# Fitting an antibody Fv to an acidic site on a DUF1444 protein

How does a binder grip a surface crowded with carboxylates? This site on a bacterial DUF1444 family protein mixes aspartates and glutamates with arginines and small hydrophobic patches. Charged groups give up water when buried, so they need suitable partners in return.

Target sequence: MYTYLQNRHLFEEGFTEDGLHSTALANLSLIPYKIHANSNIFSIIAGGDFEASMVLNKHILKYINKHFKCGVVAAIPARDIFAFAPVGEMPALRELNDVVERVGDTQDHPLVKWLIRYDGSHWSRLDG

Starting Fv: VH: EVHLQQSGPELVKPGASVKMSCKTSGYVNTYSRIHWMKQSHGKSLEWIGGIKTYNGGATYNQKFKVRATLTVGRSSSTAYMDLRSLTSEDSAVYYCVRPVLRGGRVKPVWGAGTTVTVSS VL: DIVLTQSPGSLTVSLGQRATISCRASESVTSYGINWMHWYQQKPGQSPKLLIYRGYRLAFGIPARFNGSGSGTDFALTINPVEADDVATYFCQQVNQRPHTFGGGTKLEIK

Predicted complex (target, then binder):
């Protein structure tokens, strides 16, 4: 159920916390996670089932707002992948697109096929 | 459900070319790919390349790029591999593979393989 | 190209025991915090079957007795407990960079 709710909201309407069931949001905040830095991008590691959903985790969003004042760009091409980087860095943007490309070699449908941007309050499609 | 039907076995002489096919039946996402793999008898797999079914964009293992061409016929839901200038080392089973996501988990769909025998 | 070296080449175990198969990469296949390593099972006359993708994730319909582990250059597939249906050859595959490459295979046999 949570996977389908995430998929619908991320793909169709732009991203808001108000469009999700409050129980699902509470459960996401209980999931342990790590933030891993690699090259020019960061990845959320959360056991392989909920990484993409962690774009809704309020602790992660507070971390992003604290450390990335101009916002971030992110890739969530599979349920087990949430990668992000500061806005405005071309090498990081290239690496995020490479993550999407590698997922396409393994899956016939990316969860979200485009990059998304967090402006400090909301997620939206990077290039509309 | 997705199924891949590969063309039948080929017996050819050295120097010949073969063109094998991989027809998809069932529902597929328009943004999917087909990979091609080679397996010589009793040996491991080699990745030949992959092709995006929606635009024909192909990527190749450099080892095969000179002799292999990947194409798609979008109206017929069929992917093709043309392999040229065959030698006995090309005798193998050739698989097409479509990555598929089912129930939130990966489940690639494999064809049964096309056996190519190059006889001297 | 990334070379994958599997060990052992063949392995014989009793039903109900643990089997462990190693795969070593010539360079890291961990990028972006993700292990770009897959594991396949292949029985004679059949197409390969994906068991594990991205290091440790179970493919659709694969029982939890198959377990993937490792990172960087060193990876393992563990089968516990081994069942009669597990007689097959097992391959690792990296997709961290193109060309995608495979290990040489490990044959699993049961006493």
């Amino acid at each position: 159920m949570y996977t389908y709710l995430q998929n619908r909201h991320l793909f169709e309407e732009g991203f808001t916390e108000d469009g999700l069931h409050s129980t699902a949001l509470a459960n996401l905040s209980l999931i342990p996670y790590k933030i891993h830095a690699n090259s020019n991008i960061f990845s959320i590691i959360a056991g392989g089932d909920f990484e993409a959903s962690m774009v809704l985790n309020k602790h992660i969003l507070k971390y992003i707002n604290k450390h990335f004042k101009c916002g971030v760009v992110a890739a969530i091409p599979a349920r087990d992948i949430f990668a992000f980087a500061p806005v405005g860095e071309m090498p990081a943007l290239r690496e995020l697109n490479d993550v999407v490309e590698r997922v396409g070699d393994t899956q016939d449908h990316p969860l979200v096929k485009w990059l998304i941007r967090y402006d400090g309050s909301h997620w939206s499609r990077l290039d509309g | 459900e997705v199924h891949l039907q590969q063309s039948g076995p080929e017996l050819v002489k050295p120097g010949a070319s073969v063109k094998m096919s991989c027809k998809t039946s069932g529902y597929v996402n328009t943004y999917s790919r087909i990979h091609w793999m080679k397996q010589s008898h009793g040996k491991s797999l080699e990745w030949i390349g992959g092709i995006k079914t929606y635009n024909g964009g192909a990527t190749y293992n450099q080892k095969f790029k000179v002799r292999a061409t990947l194409t798609v016929g979008r109206s017929s839901s069929t992917a093709y591999m043309d392999l040229r200038s065959l030698t006995s080392e090309d005798s193998a089973v050739y698989y097409c593979v479509r990555p598929v996501l089912r129930g939130g988990r990966v489940k690639p769909v494999w064809g049964a393989g096309t056996t190519v025998t190059v006889s001297s | 190209d990334i070379v994958l070296t599997q060990s052992p080449g063949s392995l014989t175990v009793s039903l109900g025991q643990r089997a462990t198969i190693s795969c070593r990469a010539s360079e890291s296949v961990t990028s972006y915090g993700i292990n770009w390593m897959h594991w396949y099972q292949q029985k004679p006359g059949q197409s390969p079957k994906l068991l594990i993708y991205r290091g440790y994730r179970l493919a659709f319909g694969i029982p939890a007795r198959f377990n993937g582990s490792g990172s960087g250059t060193d990876f393992a597939l563990t089968i516990n407990p081994v069942e009669a249906d597990d007689v097959a050859t097992y391959f690792c595959q990296q997709v961290n960079q193109r060309p995608h490459t495979f290990g040489g295979g490990t044959k699993l046999e049961i006493k």

Every structure and outcome here is a computed prediction, untested by experiment. Numbering is sequential along each chain. Binder residues are marked VH or VL, and unmarked residues belong to the target. Each mutant is made from, and compared with, the incumbent, the best design so far.

## VH arginine 33 to tyrosine

VH Arg33 forms salt bridges with Glu101 and Asp105 and touches Gly104. Does the tyrosine mutant hold the target more tightly?

Result: Seemingly not; its predicted grip stays similar. Tyrosine keeps only the packing against Gly104. The salt bridges may be dispensable because other binder residues also reach these acids.

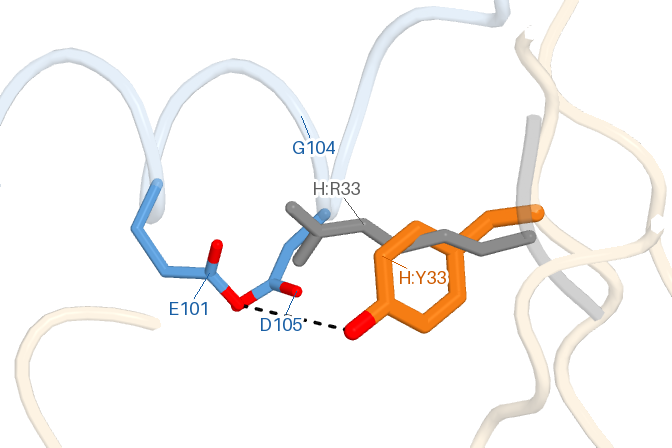
VH arginine 33 (gray) to tyrosine (orange), with target Glu101, Gly104 and Asp105 in blue. In every panel, a dashed line is a polar contact in that particular model; some don't hold up in repeat predictions, and the text doesn't count them.

## VH asparagine 29 to serine and VH leucine 101 to glutamine

VH Asn29 touches Asp108 and His109. VH Leu101 lies against Gln107, its backbone hydrogen-bonded to Asp108. Is the double mutant better, worse or equivalent?

Result: A better binder, as predicted, and the new incumbent. Serine bonds to the Asp108 backbone, and glutamine to the backbones of Asp108 and His109. Polar side chains plausibly suit this loop, though this mutant alone cannot divide the credit.

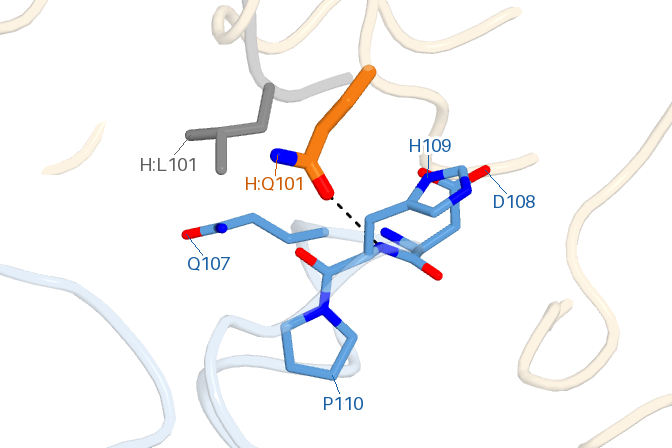
VH leucine 101 to glutamine, with target Gln107, Asp108 and His109.

## VH serine 29 to asparagine

VH Ser29 touches Asp108 and His109. Would restoring asparagine give a better binder?

Result: No, an equivalent one is expected, so serine stays. Asparagine also bonds to the Asp108 backbone. This points to VH Gln101 as the source of the preceding gain.

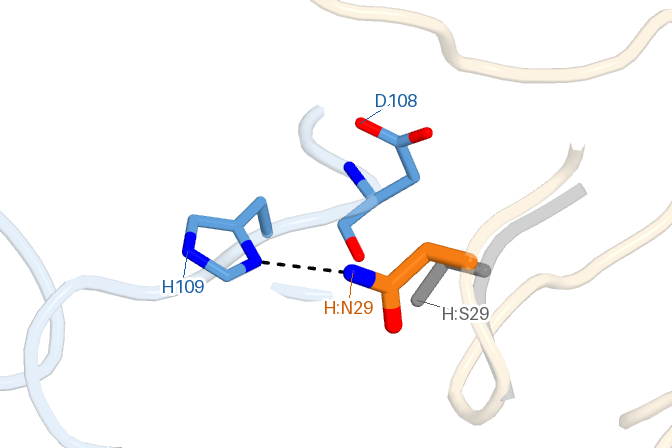
VH serine 29 to asparagine, with target Asp108 and His109.

## VH histidine 35 to arginine and VL isoleucine 34 to phenylalanine

VH His35 bonds to the Asp105 backbone, while VL Ile34 rests against Asp80 and Ile81. Does this mutant hold on more tightly?

Result: Seemingly not; its modelled grip is similar. Arginine only grazes Asp105, and phenylalanine meets Ser43 and Ile81. The mutations could be individually neutral or could offset each other.

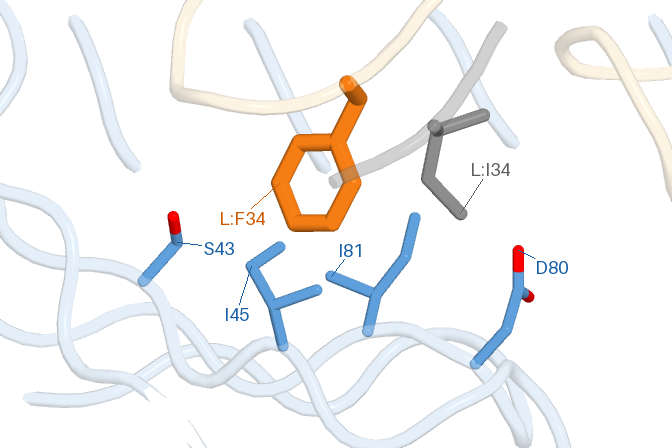
VL isoleucine 34 to phenylalanine, with target Ser43, Asp80 and Ile81.

## VL tryptophan 36 to tyrosine

VL Trp36, in CDR-L1, covers Ile81, Arg102 and Val103. Is tyrosine better, worse or equivalent?

Result: A better predicted binder, which becomes the incumbent. Tyrosine packs against Arg102 alone, while VH Gln101 gains a hydrogen bond to Gln107. The smaller ring may let the other loops settle more favorably.

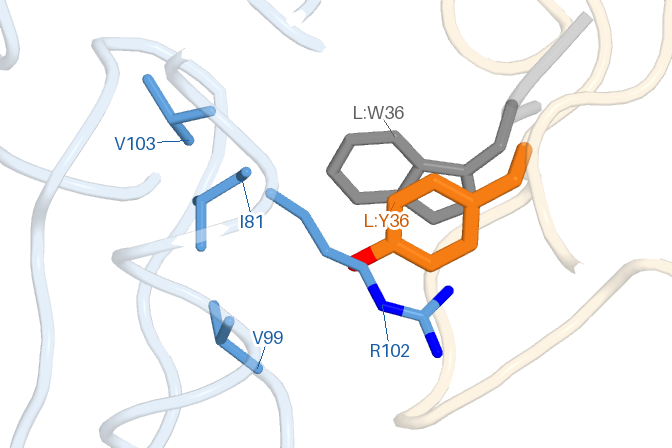
VL tryptophan 36 to tyrosine, with target Ile81, Arg102 and Val103.

## VL serine 31 to glutamate

VL Ser31 scarcely reaches Asn38 and Arg102. Would ordering the glutamate mutant yield a better binder?

Result: No, the prediction is an equivalent one. Glutamate forms a salt bridge with Arg102, which perhaps only repays the cost of shedding water.

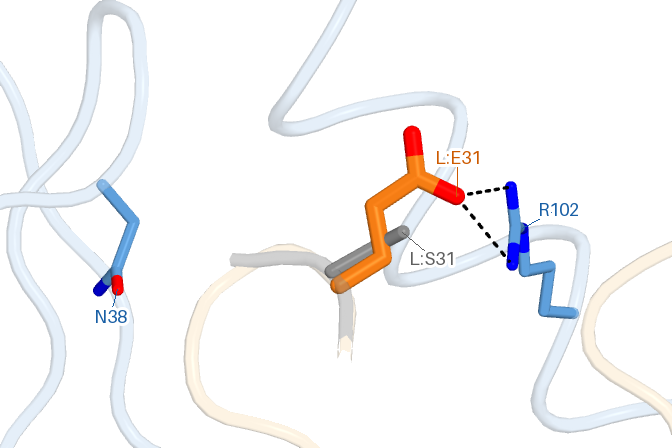
VL serine 31 to glutamate, with target Asn38 and Arg102.

## VL asparagine 96 to alanine

VL Asn96, in CDR-L3, hydrogen-bonds to Arg102 through both backbone and side chain. Does alanine tighten the hold?

Result: Seemingly not; the computed grip loosens. Only the backbone bond survives, suggesting that the amide is a valuable partner for this arginine.

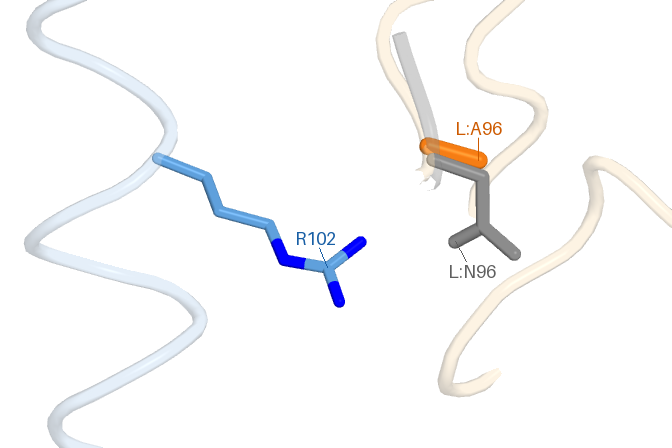
VL asparagine 96 to alanine, with target Arg102.

## VH valine 100 to leucine and VL tyrosine 32 to asparagine

VH Val100 brushes Thr106 and Asp108. VL Tyr32 lies across Ile41, Glu95, Asp98 and Val99, hydrogen-bonding to Asp98. Is this mutant better, worse or equivalent?

Result: A worse binder, as modelled. Leucine packs against Asp108. Asparagine bonds to Asn38 and Glu95 and still touches Ile41, but loses Asp98 and Val99. The missing ring is a plausible cause, although neither mutation is tested alone.

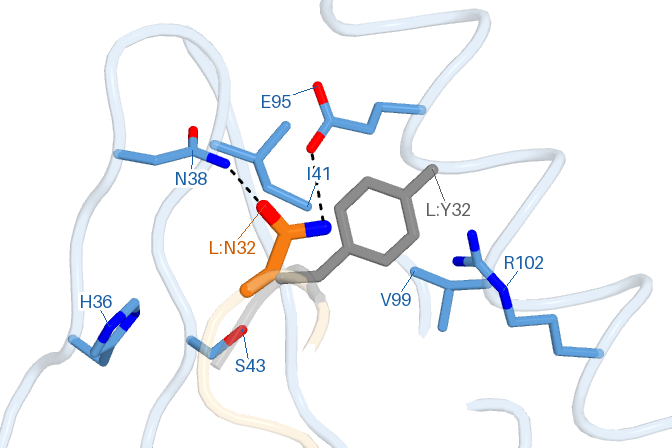
VL tyrosine 32 to asparagine, with target Asn38, Ile41, Glu95 and Val99.

## VH valine 106 to threonine

VH Val106, in CDR-H3, sits against the target's Thr106. Would threonine give a better binder?

Result: No, it is predicted to be equivalent. The similarly shaped side chain keeps the packing and bonds to the target's Thr106 backbone, possibly just replacing a bond to water.

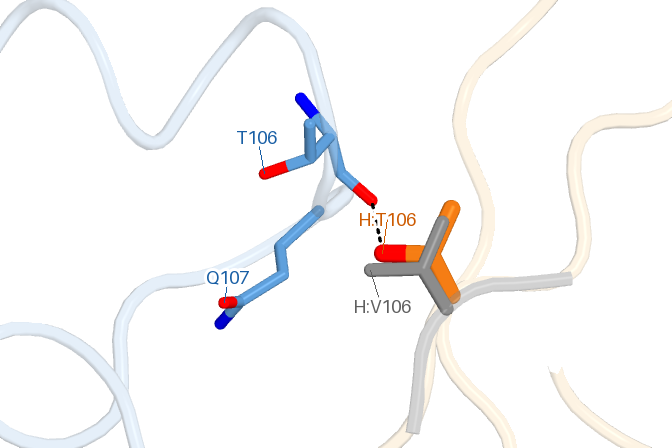
VH valine 106 to threonine, with target Thr106 and Gln107.

## VL isoleucine 34 to methionine

VL Ile34 now nestles against hydrophobic Ile81 and Val99. Does the methionine mutant hold on more tightly?

Result: Seemingly not; its predicted grip loosens. Methionine touches the same residues, so these contacts do not explain the loss. A flexible chain may cost more to immobilize than a branched chain or a ring.

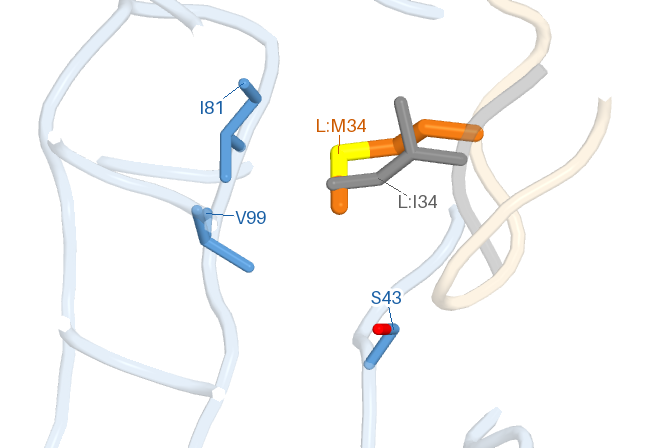
VL isoleucine 34 to methionine, with target Ser43, Ile81 and Val99.

## VH glycine 103 to glutamine and VL arginine 57 to tyrosine

The VH Gly103 backbone bonds to Arg79. VL Arg57 touches Gly48 and Asp80 and pairs with Asp49, but lies near positively charged Arg79. Is this mutant better, worse or equivalent?

Result: Equivalent in predicted binding. Glutamine keeps the backbone bond, and tyrosine covers Gly47, Gly48 and Asp80. Relief from repulsion may balance the lost salt bridge and the packing that neighboring VL Tyr56 gives up.

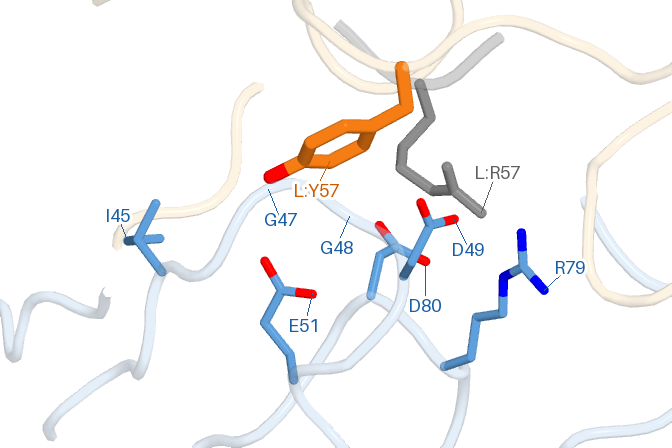
VL arginine 57 to tyrosine, with target Gly47, Gly48, Asp49, Arg79 and Asp80.

## VH histidine 35 to arginine

VH His35 hydrogen-bonds to Asp105. Would arginine on its own give a better binder?

Result: No, an equivalent one is expected. Arginine again makes little contact with Asp105, so the histidine's bond appears dispensable.

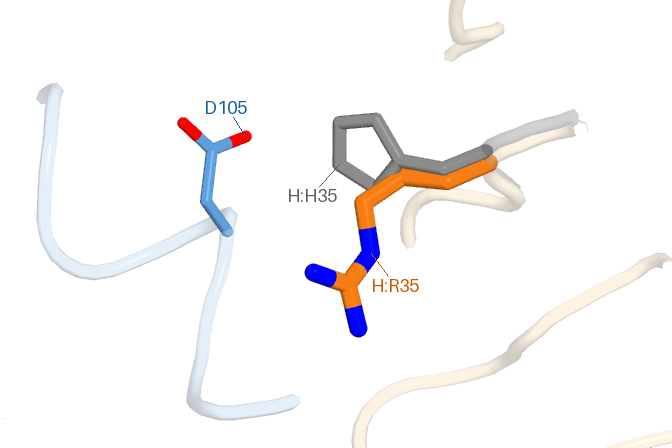
VH histidine 35 to arginine, with target Asp105.

## VH tyrosine 27 to lysine

VH Tyr27, in CDR-H1, touches and hydrogen-bonds to Asp108. Does lysine tighten the hold?

Result: Seemingly not; the computed grip stays similar. Despite the nearby acid, lysine finds no lasting contact, suggesting that this position contributes little.

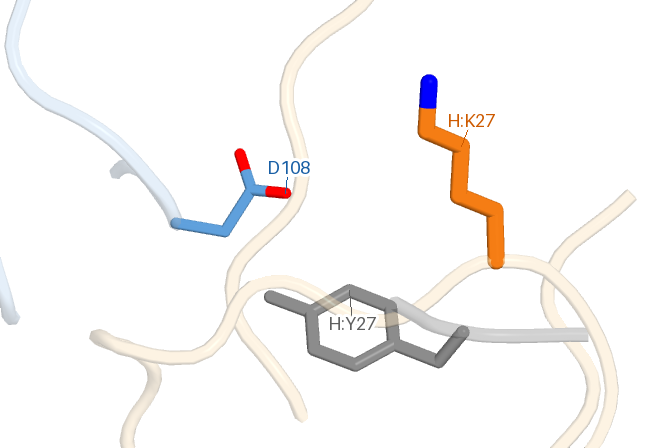
VH tyrosine 27 to lysine, with target Asp108.

## VH proline 99 to tyrosine

VH Pro99, in CDR-H3, fits against Asp105, Thr106 and Gln107. Is tyrosine better, worse or equivalent?

Result: A far worse binder, by prediction. Tyrosine packs against Thr106 alone, though its backbone bonds to that of Asp108. Proline's compact, rigid ring probably provides a fit and loop shape that tyrosine cannot.

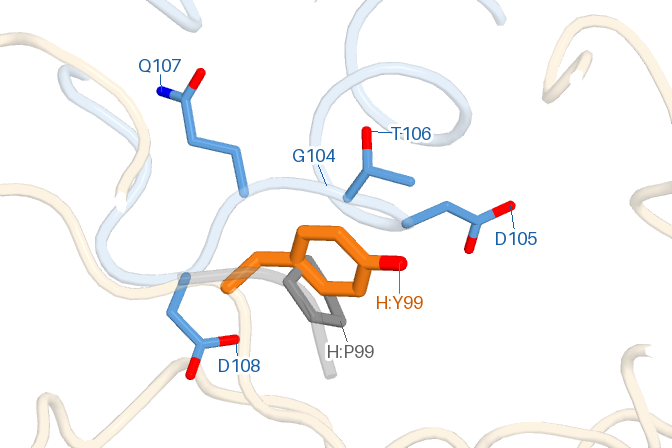
VH proline 99 to tyrosine, with target Asp105, Thr106, Gln107 and Asp108.

## VH arginine 105 to asparagine

VH Arg105 forms a salt bridge with Asp49, close to the like charge of Arg79. Would ordering the asparagine mutant yield a better binder?

Result: No, a far worse one is predicted. Asparagine makes no stable contact, and VH Gly103 loses its bond to Arg79. Arginine's reach and charge likely anchor this stretch of CDR-H3.

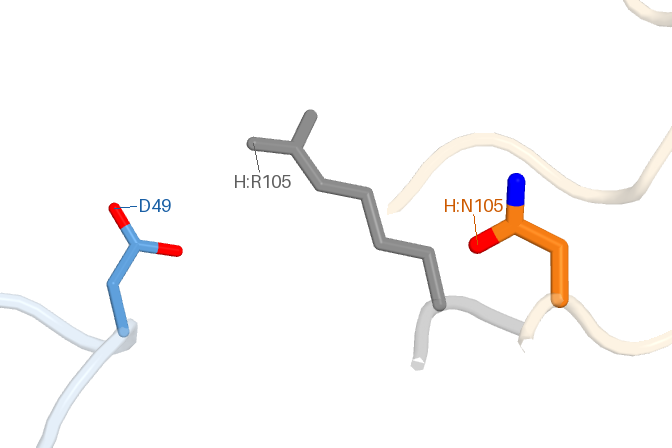
VH arginine 105 to asparagine, with target Asp49.

## VL arginine 57 to leucine

VL Arg57, in CDR-L2, still touches Gly48 and Asp80 and pairs with Asp49 near Arg79. Does the leucine mutant hold on more tightly?

Result: Seemingly yes; its predicted grip tightens, and it becomes the incumbent. Leucine loses the salt bridge but keeps the packing against Gly48 and Asp80. It probably relieves repulsion from Arg79 while, unlike the earlier tyrosine-bearing mutant, leaving the contacts of VL Tyr56 intact.

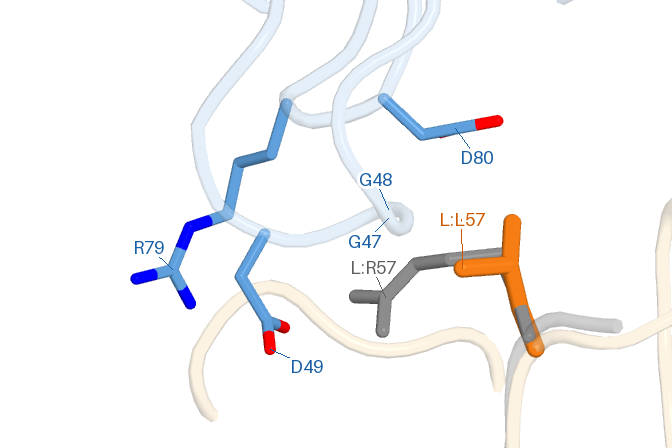
VL arginine 57 to leucine, with target Gly48, Asp49, Arg79 and Asp80.

## VH serine 32 to tyrosine and VL leucine 57 to lysine

VH Ser32 skims Asp108, and VL Leu57 rests on Gly48 and Asp80. Is this mutant better, worse or equivalent?

Result: A worse binder, as computed. Tyrosine hardly engages Asp108, and VH Ser29 loses hold of that residue. Lysine pairs with Asp49 but leaves Asp80. Restoring positive charge here may hurt, though either mutation could be responsible.

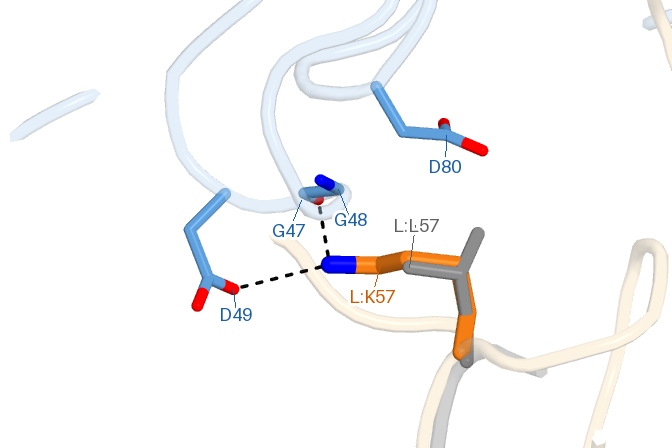
VL leucine 57 to lysine, with target Gly48, Asp49 and Asp80.

## What does this target want from a binder?

The best design overall carries VH asparagine 29 to serine, VH leucine 101 to glutamine, VL tryptophan 36 to tyrosine and VL arginine 57 to leucine. It is predicted to bind far better than the start, and its interface is modelled with confidence.

Final Fv: VH: EVHLQQSGPELVKPGASVKMSCKTSGYVSTYSRIHWMKQSHGKSLEWIGGIKTYNGGATYNQKFKVRATLTVGRSSSTAYMDLRSLTSEDSAVYYCVRPVQRGGRVKPVWGAGTTVTVSS VL: DIVLTQSPGSLTVSLGQRATISCRASESVTSYGINYMHWYQQKPGQSPKLLIYRGYLLAFGIPARFNGSGSGTDFALTINPVEADDVATYFCQQVNQRPHTFGGGTKLEIK

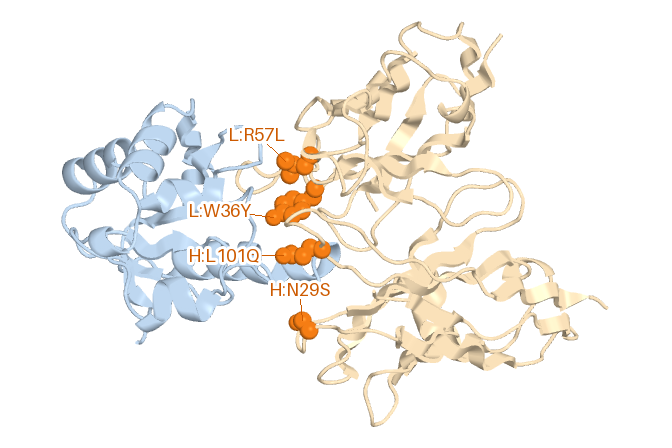
The final complex, with the target pale blue, the binder pale orange and side chains that differ from the start as orange spheres.

In VH, the predictions favor compact Pro99 against the target's Asp105 to Gln107, polar Gln101 beside Gln107 and Asp108, and long, positive Arg105 reaching the target's Asp49. Around Arg102, they favor the amide of VL Asn96 and the ring of VL Tyr36 over a bulkier tryptophan. They also favor VL Ile34 on the hydrophobic patch, uncharged VL Leu57 against Gly48 and Asp80, and, less certainly, aromatic VL Tyr32.

They argue against a bulky ring at VH 99, a short neutral side chain at VH 105, methionine at VL 34, alanine at VL 96 and positive charge at VL 57. Even on this acidic surface, an extra salt bridge or hydrogen bond does not reliably improve predicted binding, so each charge is best judged together with its neighbors.